A phenylalanine on a helix near the C-terminus marks one side of the binding site on this target, a VOC domain-containing protein from a Chloroflexota bacterium. The rest of the site is mostly strands and loops, which a 69-residue minibinder meets chiefly with its third helix. Every structure and binding effect described here is predicted by computation, not measured.

Target sequence: MFESLDYLYIPSHDVAADVEAFSALGARVVFAIDAMGTRVAMVESPGAVGAARLVLAGHLDGDRPIFVFRVDDLDAAARDLEGRGWRAGHGLEIPQGPVRTFETPGGKRVAIYELRRPGVIEGFEGRRDF

Starting binder: MKTKEELLEQLREDLVEVAEAGLEMSKEEFENKIADLLQEAKDQGLTKEEIKNQVFLAWFKAMIIIFGQ

Folding the sequences together gives this model.
């Protein structure tokens, strides 16, 4: 069902400091945005393994990350997760494709998305507000 | 008569509205609505770079909405 874990959406109390910490270890900054009263940065770990990108977000409360998985068929995956007792949250369309959020029966935060428009995020690379 | 800033804000807000309704649309309907908004922005005199920036900011807003509550 899950094809890959593509993003970890992570609460951060100081996005700039966390970006610096990961950059010091060789992570590439895909973008760093300061807009709409918050900061969000995406960093990419160097390496041959197709590692999930970290999305450091100043607008998330608490310390609970969101695990963002790619699926082939969003509606089918959503129905399957609901049948397994996962609790459906919100959904909308982002540039990559449709996204739905869930909580596992154990309370972990998950999102699933369908990749309908590959390459869109690469068009926004390089924005560095900080 | 709208200022450039008002046109940019309206474009961003309209793009977010389409994104929020996107799961209620087919892929084609969604993509056509986006294309129409971008064409309207061009017709109103916004540059390609200004439009691209608003698409990005609308995407950023959508991510805040879906993941941040």
């Amino acid at each position: 069902m899950f094809e890959s874990l593509d993003y970890l959406y992570i609460p951060s109390h100081d996005v700039a400091a966390d970006v610096e910490a990961f950059s010091a270890l060789g992570a590439r900054v895909v973008f760093a945005i300061d807009a709409m009263g918050t900061r969000v940065a995406m960093v990419e770990s160097p390496g041959a393994v197709g590692a999930a990108r970290l999305v450091l977000a100043g607008h998330l409360d608490g310390d609970r990350p969101i695990f963002v998985f790619r699926v082939d068929d969003l509606d089918a995956a959503a129905r399957d997760l609901e049948g397994r007792g996962w609790r459906a949250g919100h959904g909308l369309e982002i540039p990559q494709g449709p996204v739905r959020t869930f909580e596992t029966p154990g309370g972990k935060r998950v999102a699933i998305y369908e990749l309908r428009r590959p390459g869109v995020i690469e068009g926004f690379e390089g924005r560095r507000d900080f | 008569m709208k200022t450039k800033e008002e046109l940019l804000e309206q474009l961003r807000e309209d793009l977010v509205e389409v994104a929020e309704a996107g799961l209620e649309m087919s892929k084609e309907e969604f993509e056509n609505k986006i294309a129409d908004l971008l064409q309207e922005a061009k017709d109103q005199g916004l540059t390609k770079e200004e439009i691209k920036n608003q698409v990005f900011l609308a995407w950023f807003k959508a991510m805040i909405i879906i993941f941040g509550q």

Each mutant is made from the baseline, the best design so far, and compared with it. All mutations are in the binder.

## Mutant 1: V55I

With V55I installed, the design is predicted to be an equivalent binder. Valine and isoleucine at this helix 3 position both rest against the target's F124. The extra carbon finds no new partner, and the starting design remains the baseline.

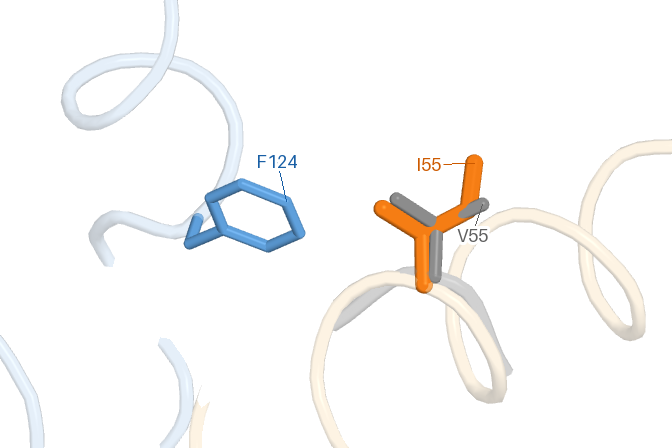
V55I beside the target's F124, with the old side chain in gray, the new one in orange and target residues in blue. The close-ups each come from a single predicted structure, whose polar contacts are dashed; the text counts only contacts that most of the models share.

## Mutant 2: F60Y

In the F60Y variant, predicted recognition of the target improves. The helix 3 phenylalanine lies against the target's I33, A35, M36, T38 and V40. Tyrosine keeps most of that packing and adds hydrogen bonds to the backbone of A35 and T38, so its hydroxyl probably satisfies polar groups at the edge of a greasy patch. The gain comes even though binder K52 and N53 lose their hydrogen bonds to the target. F60Y enters the baseline.

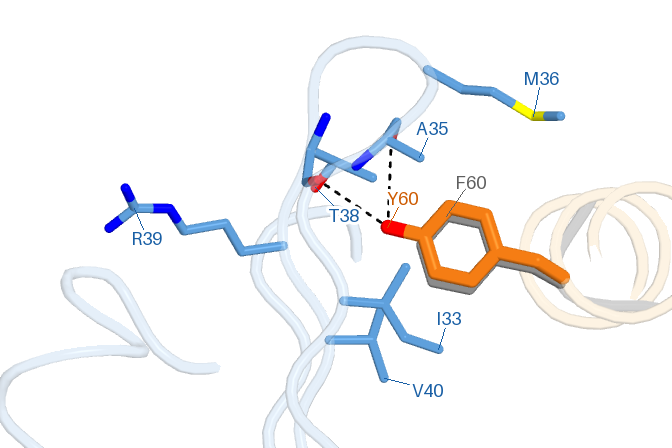
F60Y with target residues I33, A35, M36, T38, R39 and V40.

## Mutant 3: I64V

The computed effect of I64V on binding is detrimental. In the baseline, this helix 3 isoleucine touches the target's T38 and H59, whereas valine reaches only H59. The shorter side chain likely leaves a gap, and a new contact between binder R12 and target M36 does not make up for it. I64 stays.

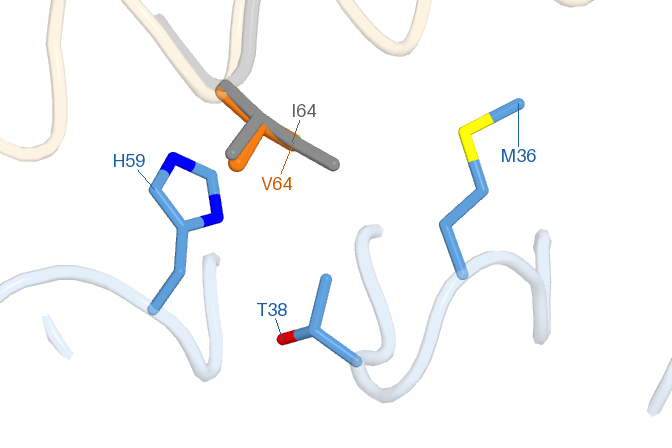
I64V with target residues M36, T38 and H59.

## Mutant 4: N53E and I66A

Given N53E and I66A, the binder is expected to bind the target better. Both sit in helix 3. N53 only grazes the target's R127, while glutamate forms a salt bridge with it. Alanine at 66 keeps the contact with target L92 but gives up H90, G91 and T101.

Nearby, binder W59 gains target E93 and R117, while binder E31 loses its salt bridge to R117. The new charge pair may help, as may reduced bulk against the target strands, but the two cannot be separated. Both mutations are carried forward.

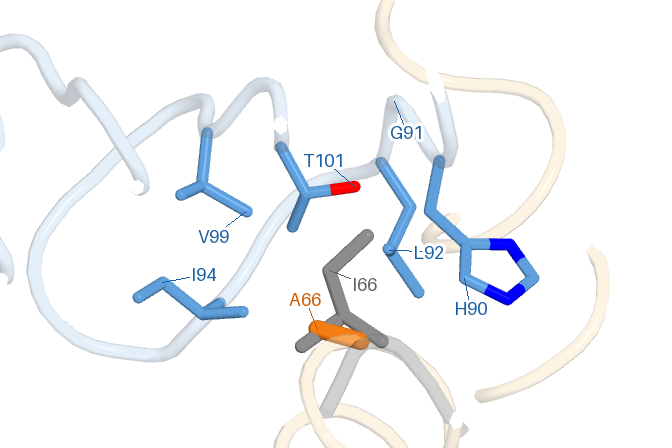
I66A with target residues H90, G91, L92, I94, V99 and T101.

## Mutant 5: R12F and F30P

Versus the baseline, the R12F and F30P mutant binds far worse in the model. Phenylalanine at 12, in helix 1, settles onto target M36, which arginine only brushes. Proline at 30 still touches target E93, as phenylalanine does. These contacts hardly explain the drop. Proline lacks a backbone NH and may distort helix 2, though it is not tested alone. Neither mutation is kept.

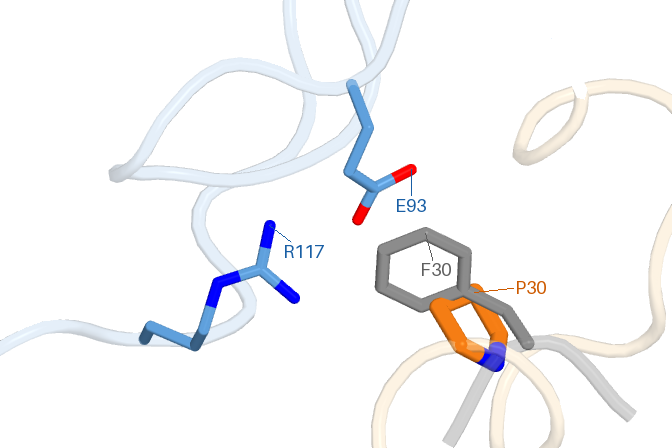
F30P with target residues E93 and R117.

## Mutant 6: E20Y and F56L

Should the binder carry E20Y and F56L, its predicted affinity falls. In helix 1, tyrosine at 20 lies against target L92, where glutamate makes only glancing contact. In helix 3, leucine at 56 retains target F124 and R127 but loses I33. The binder's terminal Q69 also loses its backbone hydrogen bond to target R109. Either mutation could be responsible, and both are dropped.

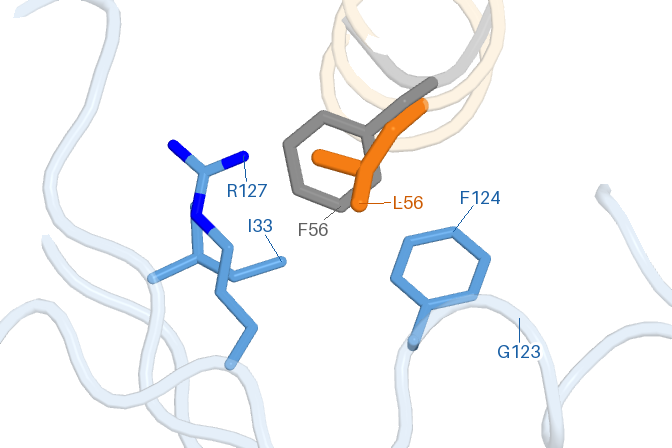
F56L with target residues I33, G123, F124 and R127.

## Mutant 7: A66Q

With A66Q installed, the design is predicted to be a far inferior binder. Alanine touches only target L92. Glutamine extends to H90, G91 and V99 as well, and hydrogen-bonds to T101 and the H90 backbone, while binder Q69 loses its bond to target R109. More contact is not necessarily a better fit: the longer polar side chain probably crowds these strands and is costly to strip of water. A66 stays.

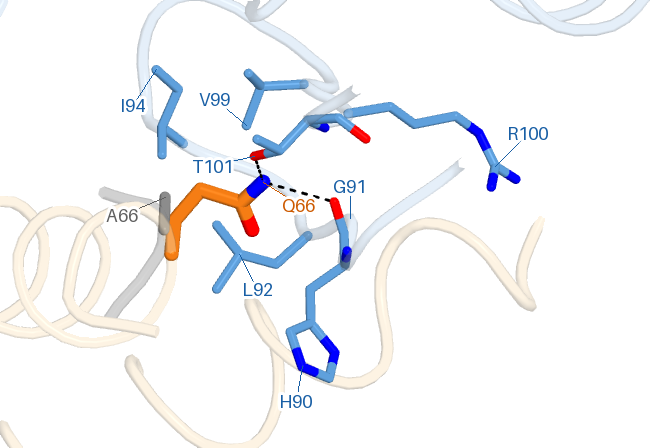
A66Q with target residues H90, G91, L92, I94, V99, R100 and T101.

## Mutant 8: A62G and F67H

In the variant with A62G and F67H, computed recognition of the target is far poorer, and no reliable binding pose emerges. In the baseline, A62 lightly meets target L92, E93 and I94, while F67 sits among target Y9, I66, V68, I94 and A111. Histidine is smaller and more polar than this hydrophobic pocket seems to suit, and glycine may loosen helix 3. The blame cannot be divided, and the baseline stands.

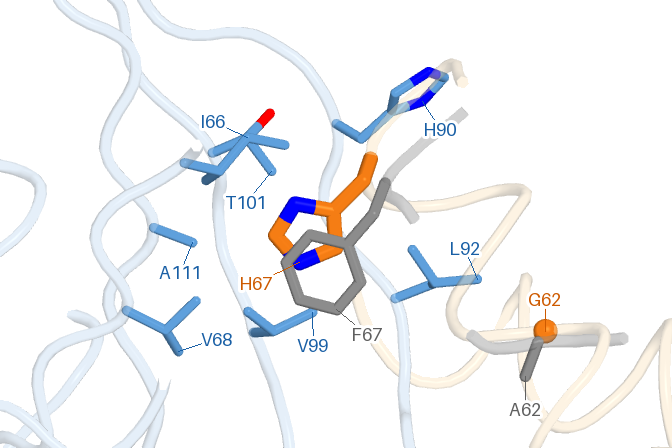
F67H and A62G, with the variant laid onto the earlier design's pose, among target residues I66, V68, H90, L92, V99, T101 and A111.

## Mutant 9: F56I and Y60F

The predicted effect of F56I and Y60F on binding is about neutral. Isoleucine at 56 keeps target F124 but loses I33 and R127. Phenylalanine at 60 covers much the same patch as tyrosine, without the backbone hydrogen bonds. The contacts do not explain why these losses cost so little, particularly given mutant 2. Position 56 apparently can do without an aromatic ring in this setting. The baseline is unchanged.

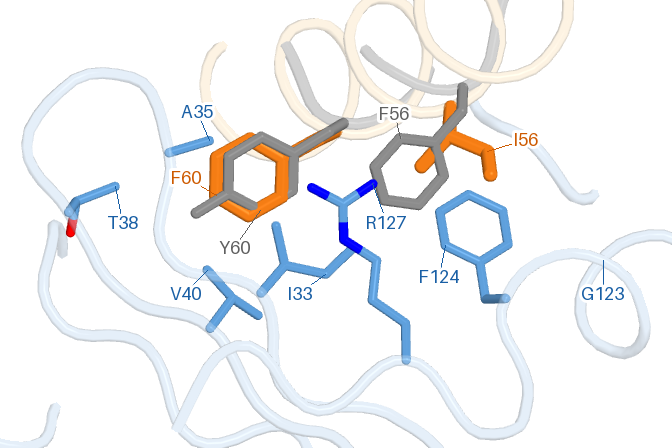
Y60F and F56I with target residues I33, A35, T38, V40, G123, F124 and R127.

## Mutant 10: E20N

If the binder is given E20N, the model expects it to bind worse. Glutamate and asparagine both just skim target G91 and L92, so the contacts offer no explanation. Losing the charge, or glutamate's greater preference for helices, might matter. E20 is retained.

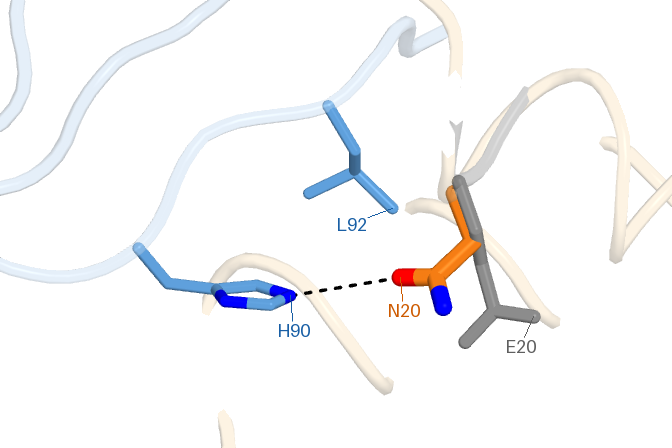
E20N with target residues H90 and L92.

## Mutant 11: L8K and A19F

Versus the baseline, the L8K and A19F mutant is predicted to bind better. Both positions are in helix 1. Neither leucine nor lysine at 8 has a lasting target contact, and residue 19 makes the same backbone-to-backbone hydrogen bond with target E93 before and after. The only gain is that binder L23 now leans on E93. The benefit may be indirect, through how helix 1 sits, and cannot be assigned to one mutation. Both join the baseline.

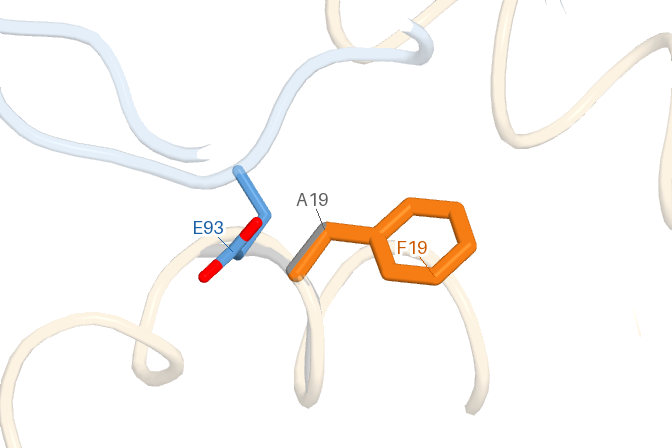
A19F beside the target's E93.

## Mutant 12: E53W and A66Y

Should the binder carry E53W and A66Y, its computed affinity falls sharply. Tryptophan at 53 trades the salt bridge with target R127 for packing against R127 and I33. Tyrosine at 66, for all its size, touches only target L92, as alanine does. Binder F56 also loses target R127. The missing charge pair and the bulk at 66 are both plausible causes, and neither mutation is adopted.

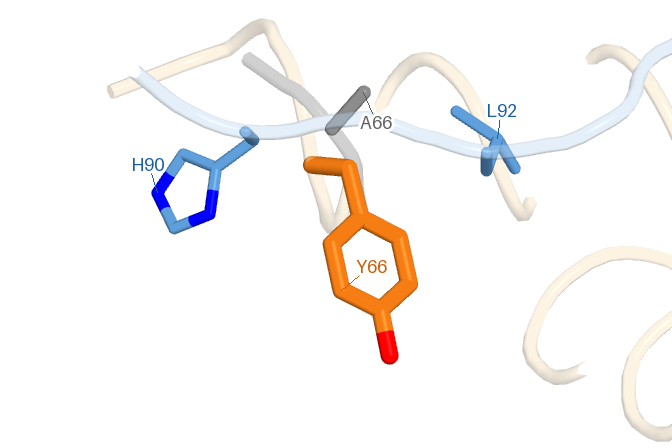
A66Y, with the old binder laid onto the new pose, beside target residues H90 and L92.

## Mutant 13: K27D and W59G

With K27D and W59G installed, the design is expected to be a much weaker binder. The helix 3 tryptophan spans target E93, I94, P95, R117, V120 and F124, while glycine scarcely reaches P95. In helix 2, K27 has no stable partner. Aspartate there forms a salt bridge with target R116 but also approaches the like charge of E93. Removing the large ring probably leaves a hollow that the new salt bridge cannot offset. The baseline stands.

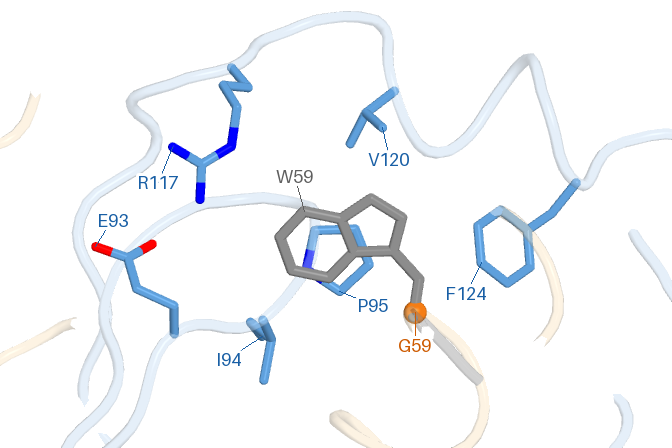
W59G with target residues E93, I94, P95, R117, V120 and F124.

## Mutant 14: F19Y and I64L

In the variant with F19Y and I64L, predicted recognition is far poorer than in the baseline. Tyrosine at 19 keeps the backbone bond to target E93 and adds contact with P95. Leucine at 64 adds target M36 to T38 and H59, while binder R12 and L57 lose M36, and binder L23 loses E93. Leucine's different branching may disturb the fit around the M36 loop, but the tyrosine could also be at fault. Both are discarded.

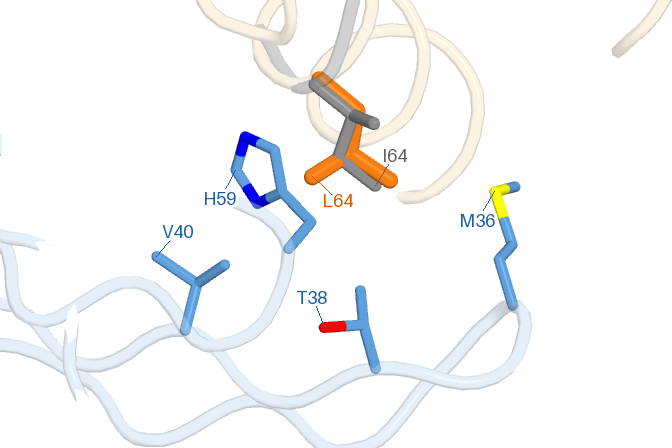
I64L with target residues M36, T38, V40 and H59.

## Mutant 15: E20N and F67H

The modelled effect of E20N and F67H on binding is strongly detrimental, and the binder has no dependable pose. E20 is peripheral, whereas F67 fills the pocket around target Y9, I66 and A111. E20N alone, on an earlier baseline, does less harm and leaves a defined pose. F67H is shared with mutant 8, which points to the polar ring as the likely main cause. Neither mutation is kept.

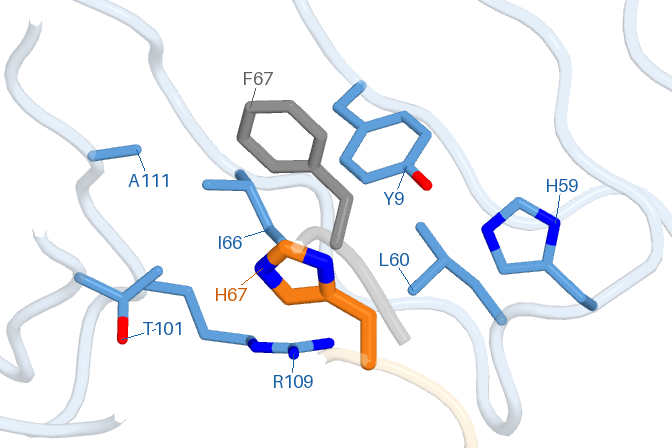
F67H with target residues Y9, H59, L60, I66, T101, R109 and A111.

## Mutant 16: Y60F and A66V

Given Y60F and A66V, the binder is predicted to bind worse. Position 60 again loses its hydrogen bonds to the backbone of target A35 and T38. Valine at 66 reaches beyond target L92 to H90, G91 and V99, while binder W59 loses target E93 and R117. This reverses contacts gained in mutant 4 and suggests that bulk at 66 shifts helix 3, although the missing hydroxyl may contribute. Y60 and A66 remain.

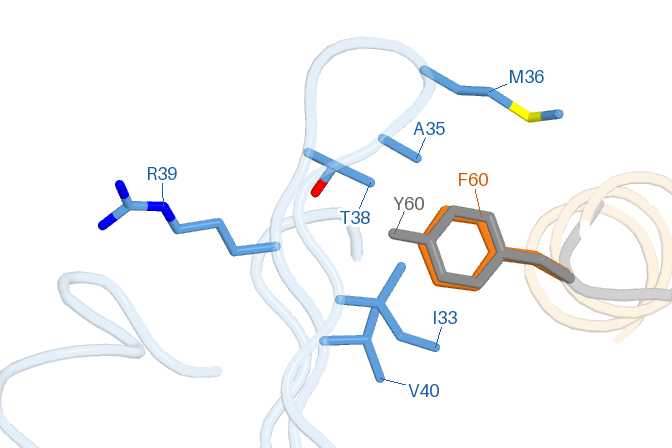
Y60F with target residues I33, A35, M36, T38, R39 and V40.

## Mutant 17: L23V and Y60I

Versus the baseline, the L23V and Y60I mutant binds far worse by prediction. Valine at 23, in helix 1, retains target G91, L92, P98 and R100 but loses E93. Isoleucine at 60 holds only target I33 and M36, giving up A35, V40 and the hydrogen bonds. Binder W59, M63 and F67 also shed contacts. The smaller side chains likely underfill the interface, with the share of each unknown. The baseline is unchanged.

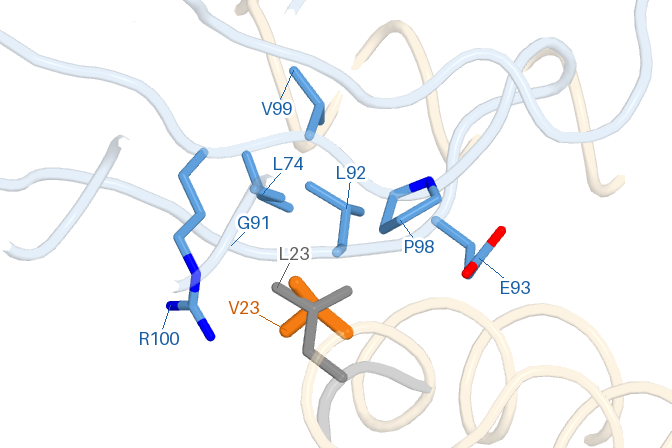
L23V with target residues L74, G91, L92, E93, P98, V99 and R100.

## Mutant 18: W59G

Should the binder carry W59G alone, its predicted affinity falls. Tryptophan's broad contact with the target, from I94 and P95 across to V120 and F124, shrinks to a faint touch on P95. Binder F19 picks up target E93 and I94, apparently without replacing the ring. The loss is smaller than in mutant 13, suggesting that K27D adds harm there. W59 stays.

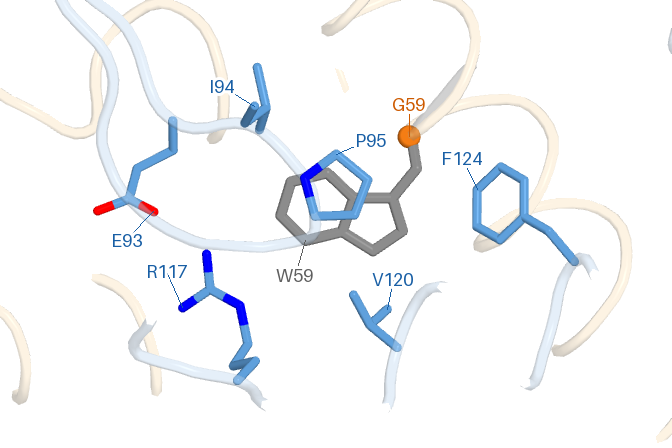
W59G with target residues E93, I94, P95, R117, V120 and F124.

## Overall best design

The best design is mutant 11, which carries L8K, A19F, N53E, F60Y and I66A. It is predicted to bind far better than the starting binder, and its interface is modelled with confidence.

Final binder: MKTKEELKEQLREDLVEVFEAGLEMSKEEFENKIADLLQEAKDQGLTKEEIKEQVFLAWYKAMIIAFGQ

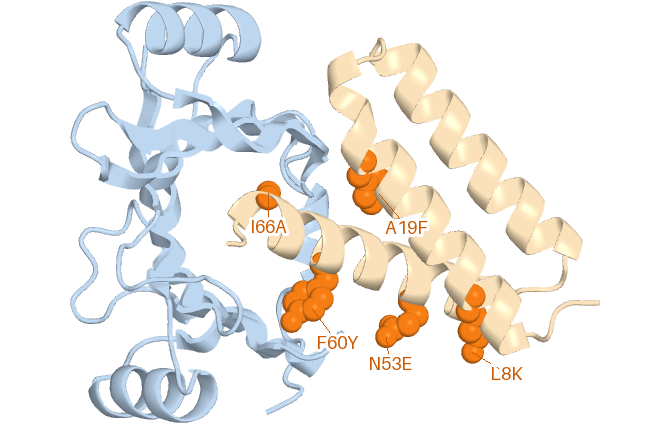
The final complex, with the target in pale blue, the binder in pale orange and side chains that differ from the start as orange spheres.

## What the target wants

The predictions favor an interface carried by aromatic residues on binder helix 3. W59 covers the target surface between P95 and F124, and F67 fills the hydrophobic pocket by target Y9, I66 and A111. Position 60 does best with a ring against target I33, M36 and V40, preferably tyrosine for its backbone hydrogen bonds, although phenylalanine is tolerated alongside F56I.

Around these anchors, the predictions favor isoleucine at binder position 64, a small alanine at 66, and glutamate at 53 facing target R127. Position 55 accepts valine or isoleucine. In helix 1, the preferred design retains E20 and L23 and has F19, whose backbone bonds to target E93. The support for E53 and for K8 and F19 comes only from paired mutations.

The changes to avoid are removing the ring at 59, shortening 64, placing asparagine at 20, and enlarging 66, even when that adds hydrogen bonds. Histidine at 67, isoleucine at 60 and proline at 30 are also suspect, though each appears only with a second mutation.